# Tuning a minibinder against a head decoration protein

A loop arginine, flanked by a phenylalanine and an aspartate, stood out at this site on the head decoration protein from Bacillales. Most of the other site residues lay in strands. The binder was a helical miniprotein of 93 residues. All structures and binding outcomes here were computed, and none came from an experiment.

Target sequence: MNLNTRKDTVVSGKEILRDSVGLKTVTVTLDYTAFTAGIIPAGTSLIFDTTTKKTRPFDKTKDAASNEQVSLLFRDIRIDTNDVQAVGLVGGYVKESKCPAILPEFKAKAKMLDIR

Starting binder: SHAMKRALRRVERLLRRFEKAGGSKKALKRLKRKLKRLVRRLKRRFRHNKYKQRLLDRIDHIIDNFDFDAESEEDMKEDADNKIALIENNINQ

Folding the sequences together gives this model.
Amino acid sequence: MNLNTRKDTVVSGKEILRDSVGLKTVTVTLDYTAFTAGIIPAGTSLIFDTTTKKTRPFDKTKDAASNEQVSLLFRDIRIDTNDVQAVGLVGGYVKESKCPAILPEFKAKAKMLDIR
Amino acid sequence: SHAMKRALRRVERLLRRFEKAGGSKKALKRLKRKLKRLVRRLKRRFRHNKYKQRLLDRIDHIIDNFDFDAESEEDMKEDADNKIALIENNINQ
């Protein structure tokens, strides 16, 4: 009986990559007030917020005209009542099927990410 | 810059060894001790280089923030893996 013995490391970040070529990353500070407490999945679409100077989920309406930095969350991150520093993917080859839904508006801004 | 690159490879080797060892609390405590000693030596060696001092301070801060009080060993490992990724990101900048 071993229903949950899968050994995949959910926080590896490599699961959302098709290839390590062209990998570009930044450090982001995730604003805990902008997320539901719990696990933020790798591949979550993110954007820098100029008001808080922290990183939050990309929003279709709010961010349509923004020129701020977008990224995909590189690893699963647990967040609760404190901000968390994490790695954001800004360039590289992404396995879209391993990410939460990525909006066309995000893809249009994420010029260094090949999301397929 | 050759000397700093070689020193940071030692940091990367310790991180990879921890990742392969499965990430127990005991292994994480050993990793923290070894990293702290290494960073301390590097800060002394490169004490006249403000850029290297700032880099080493960022790495040192991440090491200090390993969460040994996580509610489960799984949560502790998730936190540690995130901090390892942050250290690697700083090294490769």
């Amino acid at each position: 009986m071993n229903l949950n013995t899968r050994k995949d490391t959910v926080v590896s970040g490599k699961e959302i990559l098709r290839d390590s070529v062209g990998l570009k990353t930044v450090t982001v500070t995730l604003d805990y007030t902008a997320f539901t407490a719990g696990i933020i999945p790798a591949g979550t679409s993110l954007i820098f917020d100029t008001t808080t100077k922290k990183t939050r989920p990309f929003d279709k309406t709010k961010d349509a005209a923004s020129n701020e930095q977008v990224s995909l969350l590189f690893r699963d991150i647990r967040i609760d009542t404190n901000d968390v520093q994490a790695v954001g993917l800004v360039g590289g080859y992404v396995k879209e099927s391993k990410c939460p839904a990525i909006l066309p508006e995000f893809k249009a801004k994420a010029k260094m990410l090949d999301i397929r | 810059s050759h000397a700093m690159k070689r020193a940071l490879r030692r940091v990367e080797r310790l991180l990879r060894r921890f990742e392969k060892a499965g990430g127990s609390k005991k292994a994480l405590k050993r990793l923290k001790r070894k990293l702290k000693r290494l960073v301390r030596r590097l800060k002394r060696r490169f004490r006249h280089n403000k850029y290297k001092q700032r880099l080493l301070d960022r790495i040192d801060h991440i090491i200090d923030n390993f969460d040994f009080d996580a509610e489960s060993e799984e949560d502790m490992k998730e936190d540690a893996d995130n901090k390892i990724a942050l250290i690697e990101n700083n090294i490769n900048q």

Each variant was built on and compared with the best design so far, called the reference.

## 1. Leucine in place of Asp81

Asp81, in the binder's fourth helix, formed a salt bridge with that arginine, target Arg75. With leucine there, predicted affinity rose, and this variant became the reference.

Leu81 packed against Arg75, probably exploiting the arginine's hydrocarbon stem. As the binder shifted, its Leu86 reached target Thr27 and its Glu78 lost a salt bridge to target Arg78.

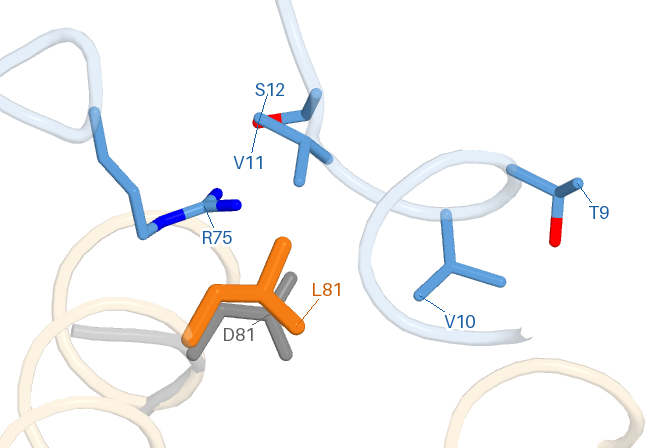
Leucine (new, orange) in place of Asp81 (old, gray), with target Val10, Val11 and Arg75 in blue. The close-ups each come from a single predicted structure, whose polar contacts are dashed; the text counts only contacts that most of the models share.

## 2. Methionine in place of Lys77

Binder Lys77, also in helix 4, had no lasting contact with the target. There was reason to expect weaker binding with methionine, so the reference stood.

Met77 found no partner either, and the binder moved, separating its Leu86 from target Thr27. The cost may have been indirect.

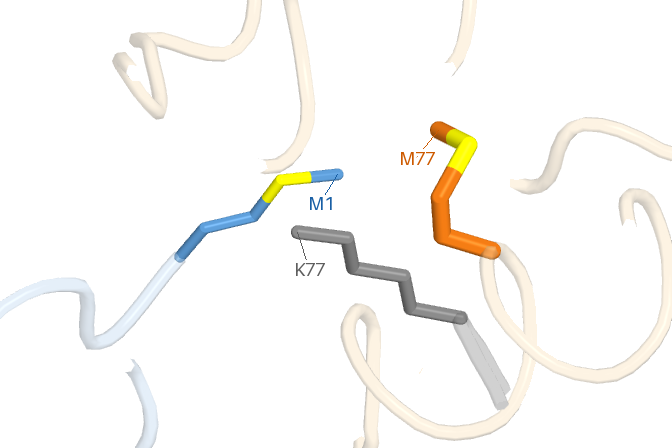
Methionine in place of Lys77, with target Met1.

## 3. Arginine in place of Lys5, glutamate in place of Leu86

Binder Lys5, in helix 1, made no stable contact, whereas Leu86 lay against target Thr27, Gln85, Ala86 and Val87. When evaluated, the pair hurt predicted binding badly.

No reliable complex emerged. Putting a charge into leucine's packing site was the likelier cause, though neither mutation was tested alone.

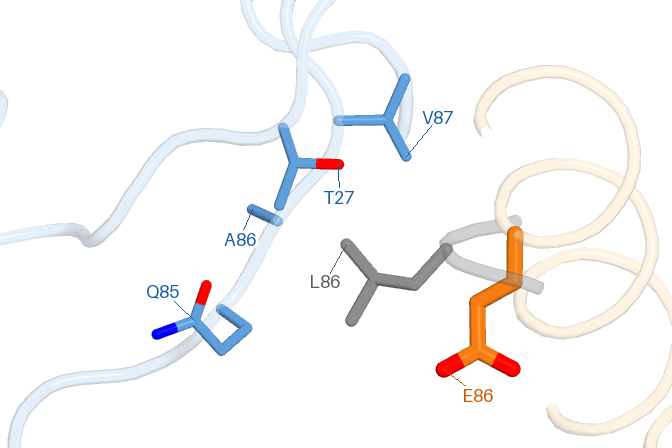
Glutamate in place of Leu86, with target Thr27, Gln85, Ala86 and Val87.

## 4. Alanine in place of Leu81, aspartate in place of Asn89

Binder Leu81 rested on target Arg75. Further along helix 4, Asn89 hydrogen-bonded to target Thr25 and Thr27 and packed against Thr25 and Val26. For this binder, the two mutations greatly hindered modelled binding.

The binding mode became uncertain. Alanine offers less packing surface and aspartate swaps a hydrogen-bond donor for a charge, so either could have contributed.

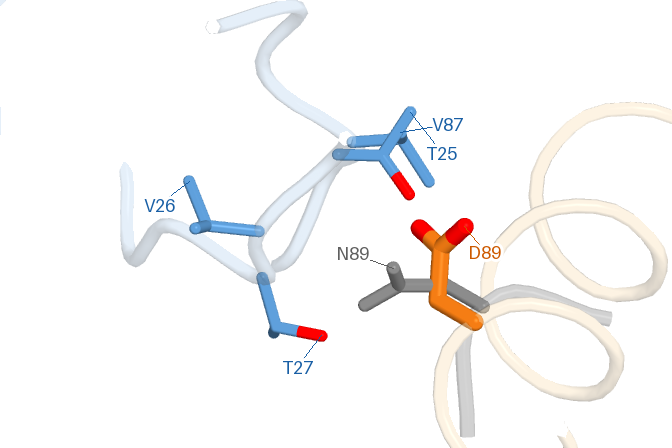
Aspartate in place of Asn89, overlaid on the earlier pose, with target Thr25, Val26 and Thr27.

## 5. Glutamine in place of Leu81, arginine in place of Asn82

Binder Leu81 contacted target Arg75, while its neighbour Asn82 sat against target Ile77 and hydrogen-bonded to the backbone of target Gln85. The prediction classed this variant as strongly affinity-lowering.

The binder could not be placed with confidence. Arginine may have been too long for the asparagine's niche, but losing the leucine could also have mattered.

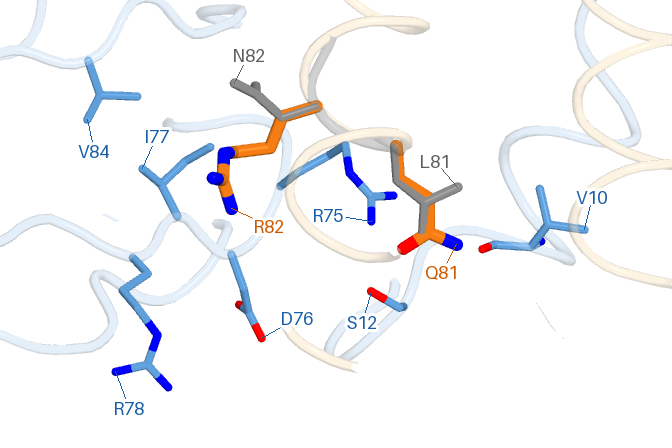
Glutamine and arginine in place of Leu81 and Asn82, overlaid on the earlier pose, with target Arg75 and Ile77.

## 6. Methionine in place of Lys77, threonine in place of Asn89

Binder Lys77 had no steady partner, and Asn89 engaged target Thr25, Val26 and Thr27. Relative to the reference, computed affinity was raised, and both mutations were carried forward.

In the adjusted pose, Thr89 kept the packing and the hydrogen bond to target Thr25, though not the bond to Thr27. Met77 remained unengaged. Since methionine alone had been unfavorable, the gain pointed to threonine, whose compact, branched side chain perhaps fitted the strand better.

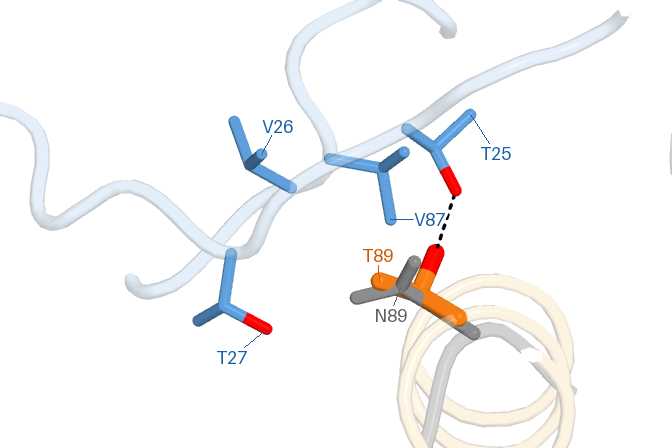
Threonine in place of Asn89, with target Thr25, Val26, Thr27 and Val87.

## 7. Glutamine in place of Ala85

Binder Ala85, in helix 4, only grazed target Phe74, Arg75 and Val87. Glutamine was expected to make binding much weaker.

It did pack against target Phe74 and hydrogen-bond to Arg75, but the binder shifted. Those contacts did not explain the loss; possibly the larger side chain kept the helix from seating closely.

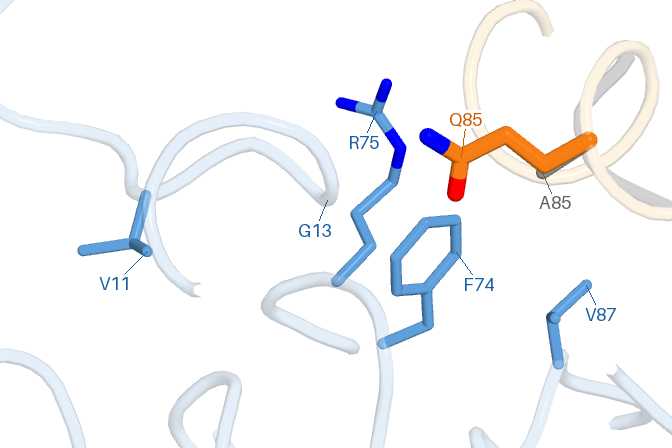
Glutamine in place of Ala85, with target Phe74, Arg75 and Val87.

## 8. Isoleucine in place of Lys20

Binder Lys20, in helix 1, brushed target Asn4. On evaluation, isoleucine hurt computed binding severely.

Ile20 held no steady contact, and the pose changed. Losing so light a touch did not readily account for so large an effect.

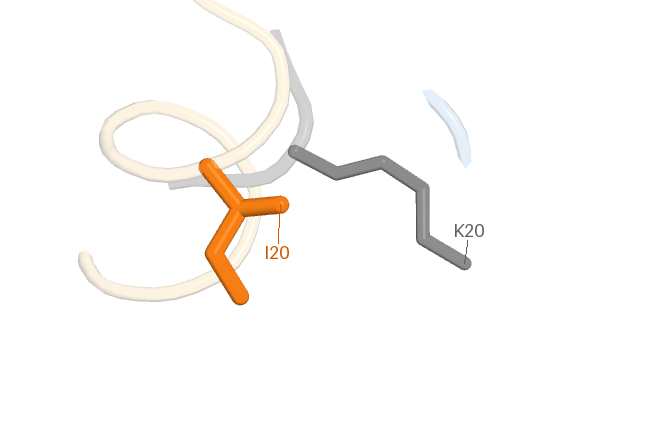
Isoleucine in place of Lys20, with the old binder overlaid on the new pose and no target residue near enough to draw.

## 9. Phenylalanine in place of Met77, aspartate in place of Leu81

Binder Met77 lacked a consistent contact, and Leu81 leaned on target Arg75. For this binder, the combination hindered predicted binding.

The binder shifted, leaving Phe77 unengaged, while Asp81 regained its salt bridge and packed against target Met1 and Arg75. Although phenylalanine confounded the comparison, the result echoed the first variant: leucine seemed to suit this position better than a complementary charge.

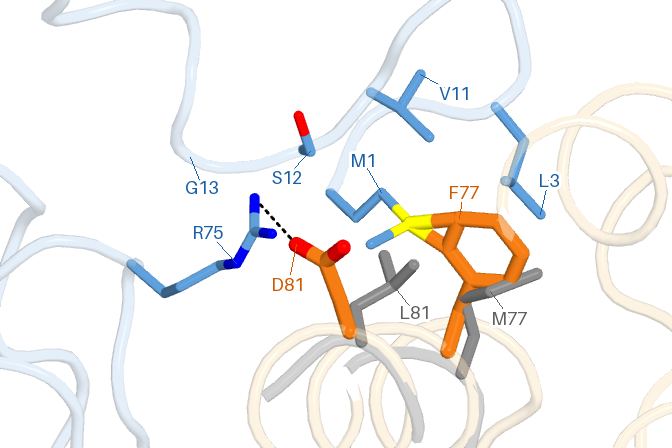
Phenylalanine and aspartate in place of Met77 and Leu81, with target Met1, Leu3 and Arg75.

## 10. Threonine in place of Gln93

Gln93, in the loop ending the binder, made only glancing contact with target Thr25. Threonine was predicted to be sharply affinity-lowering.

No dependable pose was found, and the original contact offered little explanation.

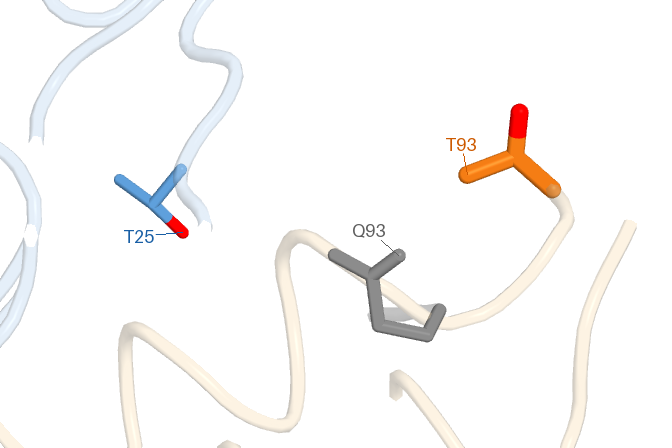
Threonine in place of Gln93, overlaid on the earlier pose, with target Thr25.

## 11. Alanines in place of Leu81 and Thr89

Binder Leu81 met target Arg75, while Thr89 lay on target Thr25 and Val26, hydrogen-bonding to the former. With both trimmed to alanine, modelled affinity fell below that of the reference.

The binder resettled with Ala81 on target Val10, Ala89 on target Val87 and Glu19 on target Val11. These contacts apparently could not replace the lost packing and hydrogen bond.

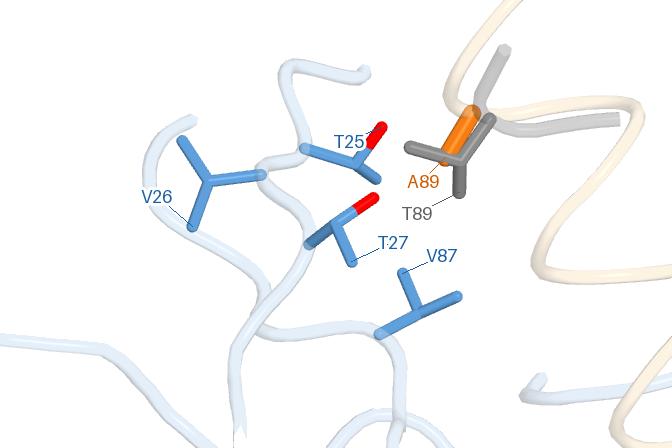
Alanine in place of Thr89, with target Thr25, Val26, Thr27 and Val87.

## 12. Leucine in place of Glu78

Binder Glu78, in helix 4, by now scarcely reached target Arg78. The calculation gave reason to expect much stronger binding with leucine, and this variant became the reference.

Leu78 packed against target Ile39, and a shift brought binder Asp75 snugly against target Arg78. Trading an underused charge for a hydrophobic contact probably drove the gain.

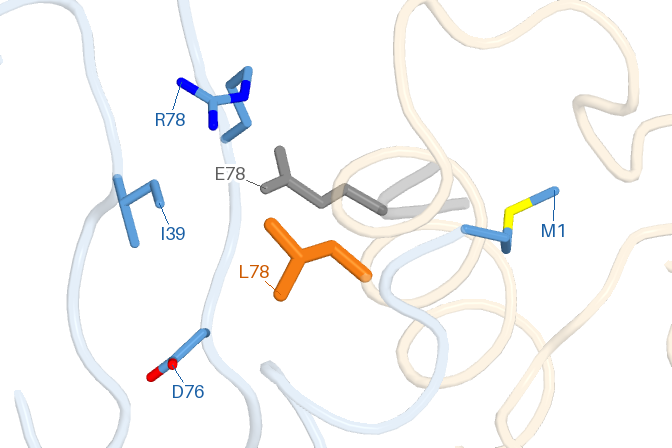
Leucine in place of Glu78, with target Ile39, Asp76 and Arg78.

## 13. Lysine in place of Leu78, glutamate in place of Thr89

Binder Leu78 covered target Ile39, and Thr89 engaged target Thr25 and Val26. Evaluated together, the mutations hurt predicted binding greatly.

No trustworthy arrangement resulted. Both put charges at packing positions, where shedding water would likely be costly, but their effects could not be separated.

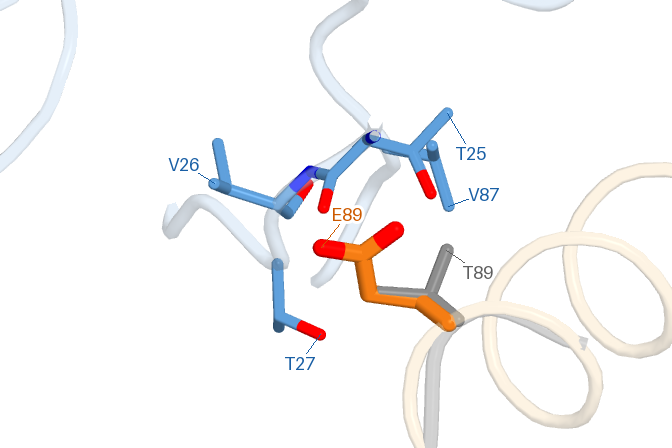
Glutamate in place of Thr89, overlaid on the earlier pose, with target Thr25, Val26 and Thr27.

## 14. Methionine in place of Asn82

Binder Asn82 still touched target Ile77 and bonded to the backbone of target Gln85. Methionine alone severely hindered modelled binding.

The binder's placement was again unresolved. Methionine's side chain cannot donate that hydrogen bond, and together with the earlier arginine variant this suggested a need for a short, well-positioned polar group.

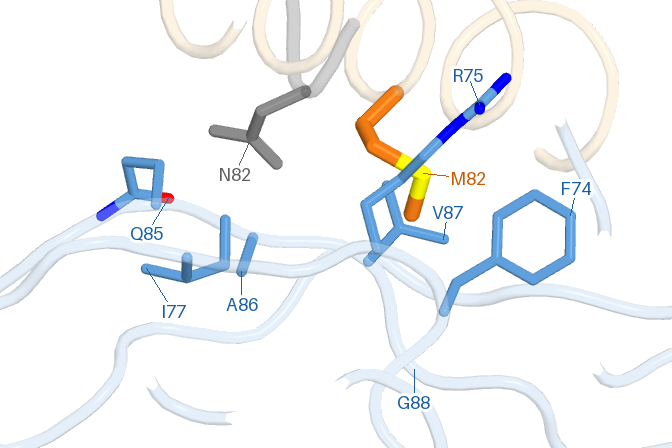
Methionine in place of Asn82, overlaid on the earlier pose, with target Phe74, Ile77 and Gln85.

## 15. Glutamine in place of Glu74, asparagine in place of Asp75

In binder helix 4, Glu74 had no regular partner, while Asp75 packed against target Arg78 and formed a salt bridge with it. The double amide variant was computed to be markedly affinity-lowering, by a large margin.

Asn75 kept the packing but made only a hydrogen bond, and Gln74 skimmed target Ile39. The shifted binder gained a salt bridge from its Glu12 to target Arg75, but lost the packing of Leu81 on target Val10 and Ala85 on target Phe74. Neutralizing Asp75 was a plausible cause, though not tested alone.

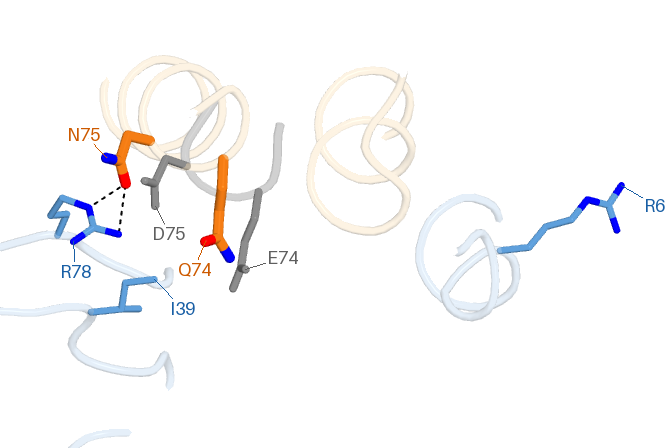
Glutamine and asparagine in place of Glu74 and Asp75, with target Arg6, Ile39 and Arg78.

## 16. Methionine in place of Glu19

Binder Glu19, in helix 1, lightly touched target Lys7, Val11 and Arg75. Methionine lowered predicted affinity relative to the reference.

Met19 settled on target Ser12. In the altered pose, binder Glu12 paired with target Arg75, and binder Arg16 met target Gly13 and Glu15. Binder Leu81 left target Val10, however, which may have outweighed those gains.

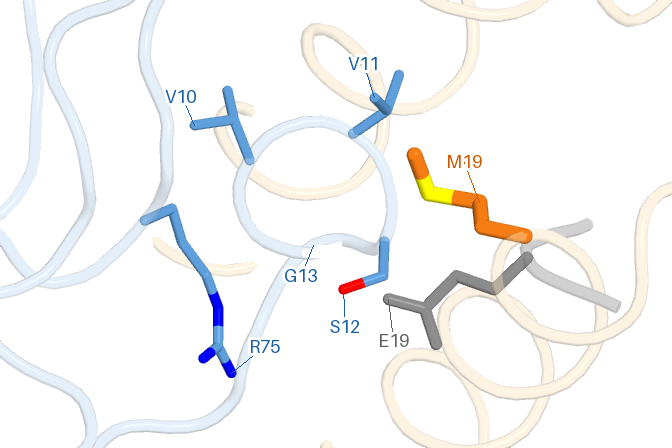
Methionine in place of Glu19, with target Val11, Ser12 and Arg75.

## The best design and what the target wanted

The best design was variant 12, predicted to bind far better than the start and modelled with a confident interface. It carried methionine in place of Lys77, leucines in place of Glu78 and Asp81, and threonine in place of Asn89.

Final binder: SHAMKRALRRVERLLRRFEKAGGSKKALKRLKRKLKRLVRRLKRRFRHNKYKQRLLDRIDHIIDNFDFDAESEEDMMLDALNKIALIETNINQ

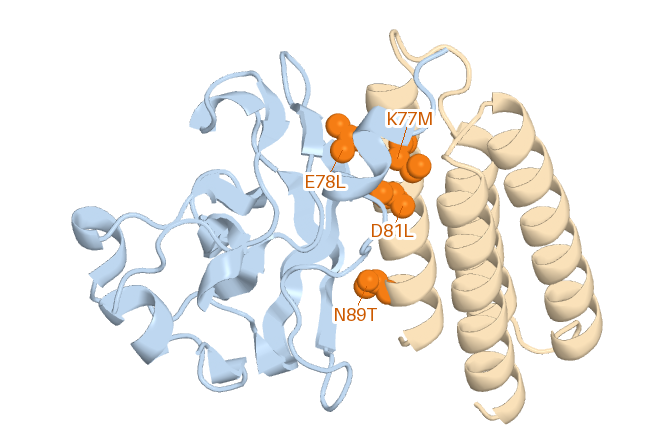
The final complex, with the target pale blue, the binder pale orange and side chains that differ from the start as orange spheres.

The predictions favored an interface carried by binder helix 4, with three leucines: Leu78 on target Ile39, Leu81 on target Val10 and Arg75, and Leu86 on target Thr27 and Gln85 through Val87. Binder Met77 also ended up on target Val10, though it had shown no benefit alone.

Around these, they favored short binder side chains: Asp75 to pair with target Arg78, Asn82 to bond to the backbone of target Gln85, Ala85 to fit against target Phe74 and Val87, and Thr89 to bond to target Thr25.

They argued against bulk at binder positions 82 and 85 and, largely from paired mutations, against charges at 78, 81, 86 and 89. They also favored retaining binder Glu19, Gln93 and Lys20, the last of which finished with a backbone hydrogen bond to target Lys7.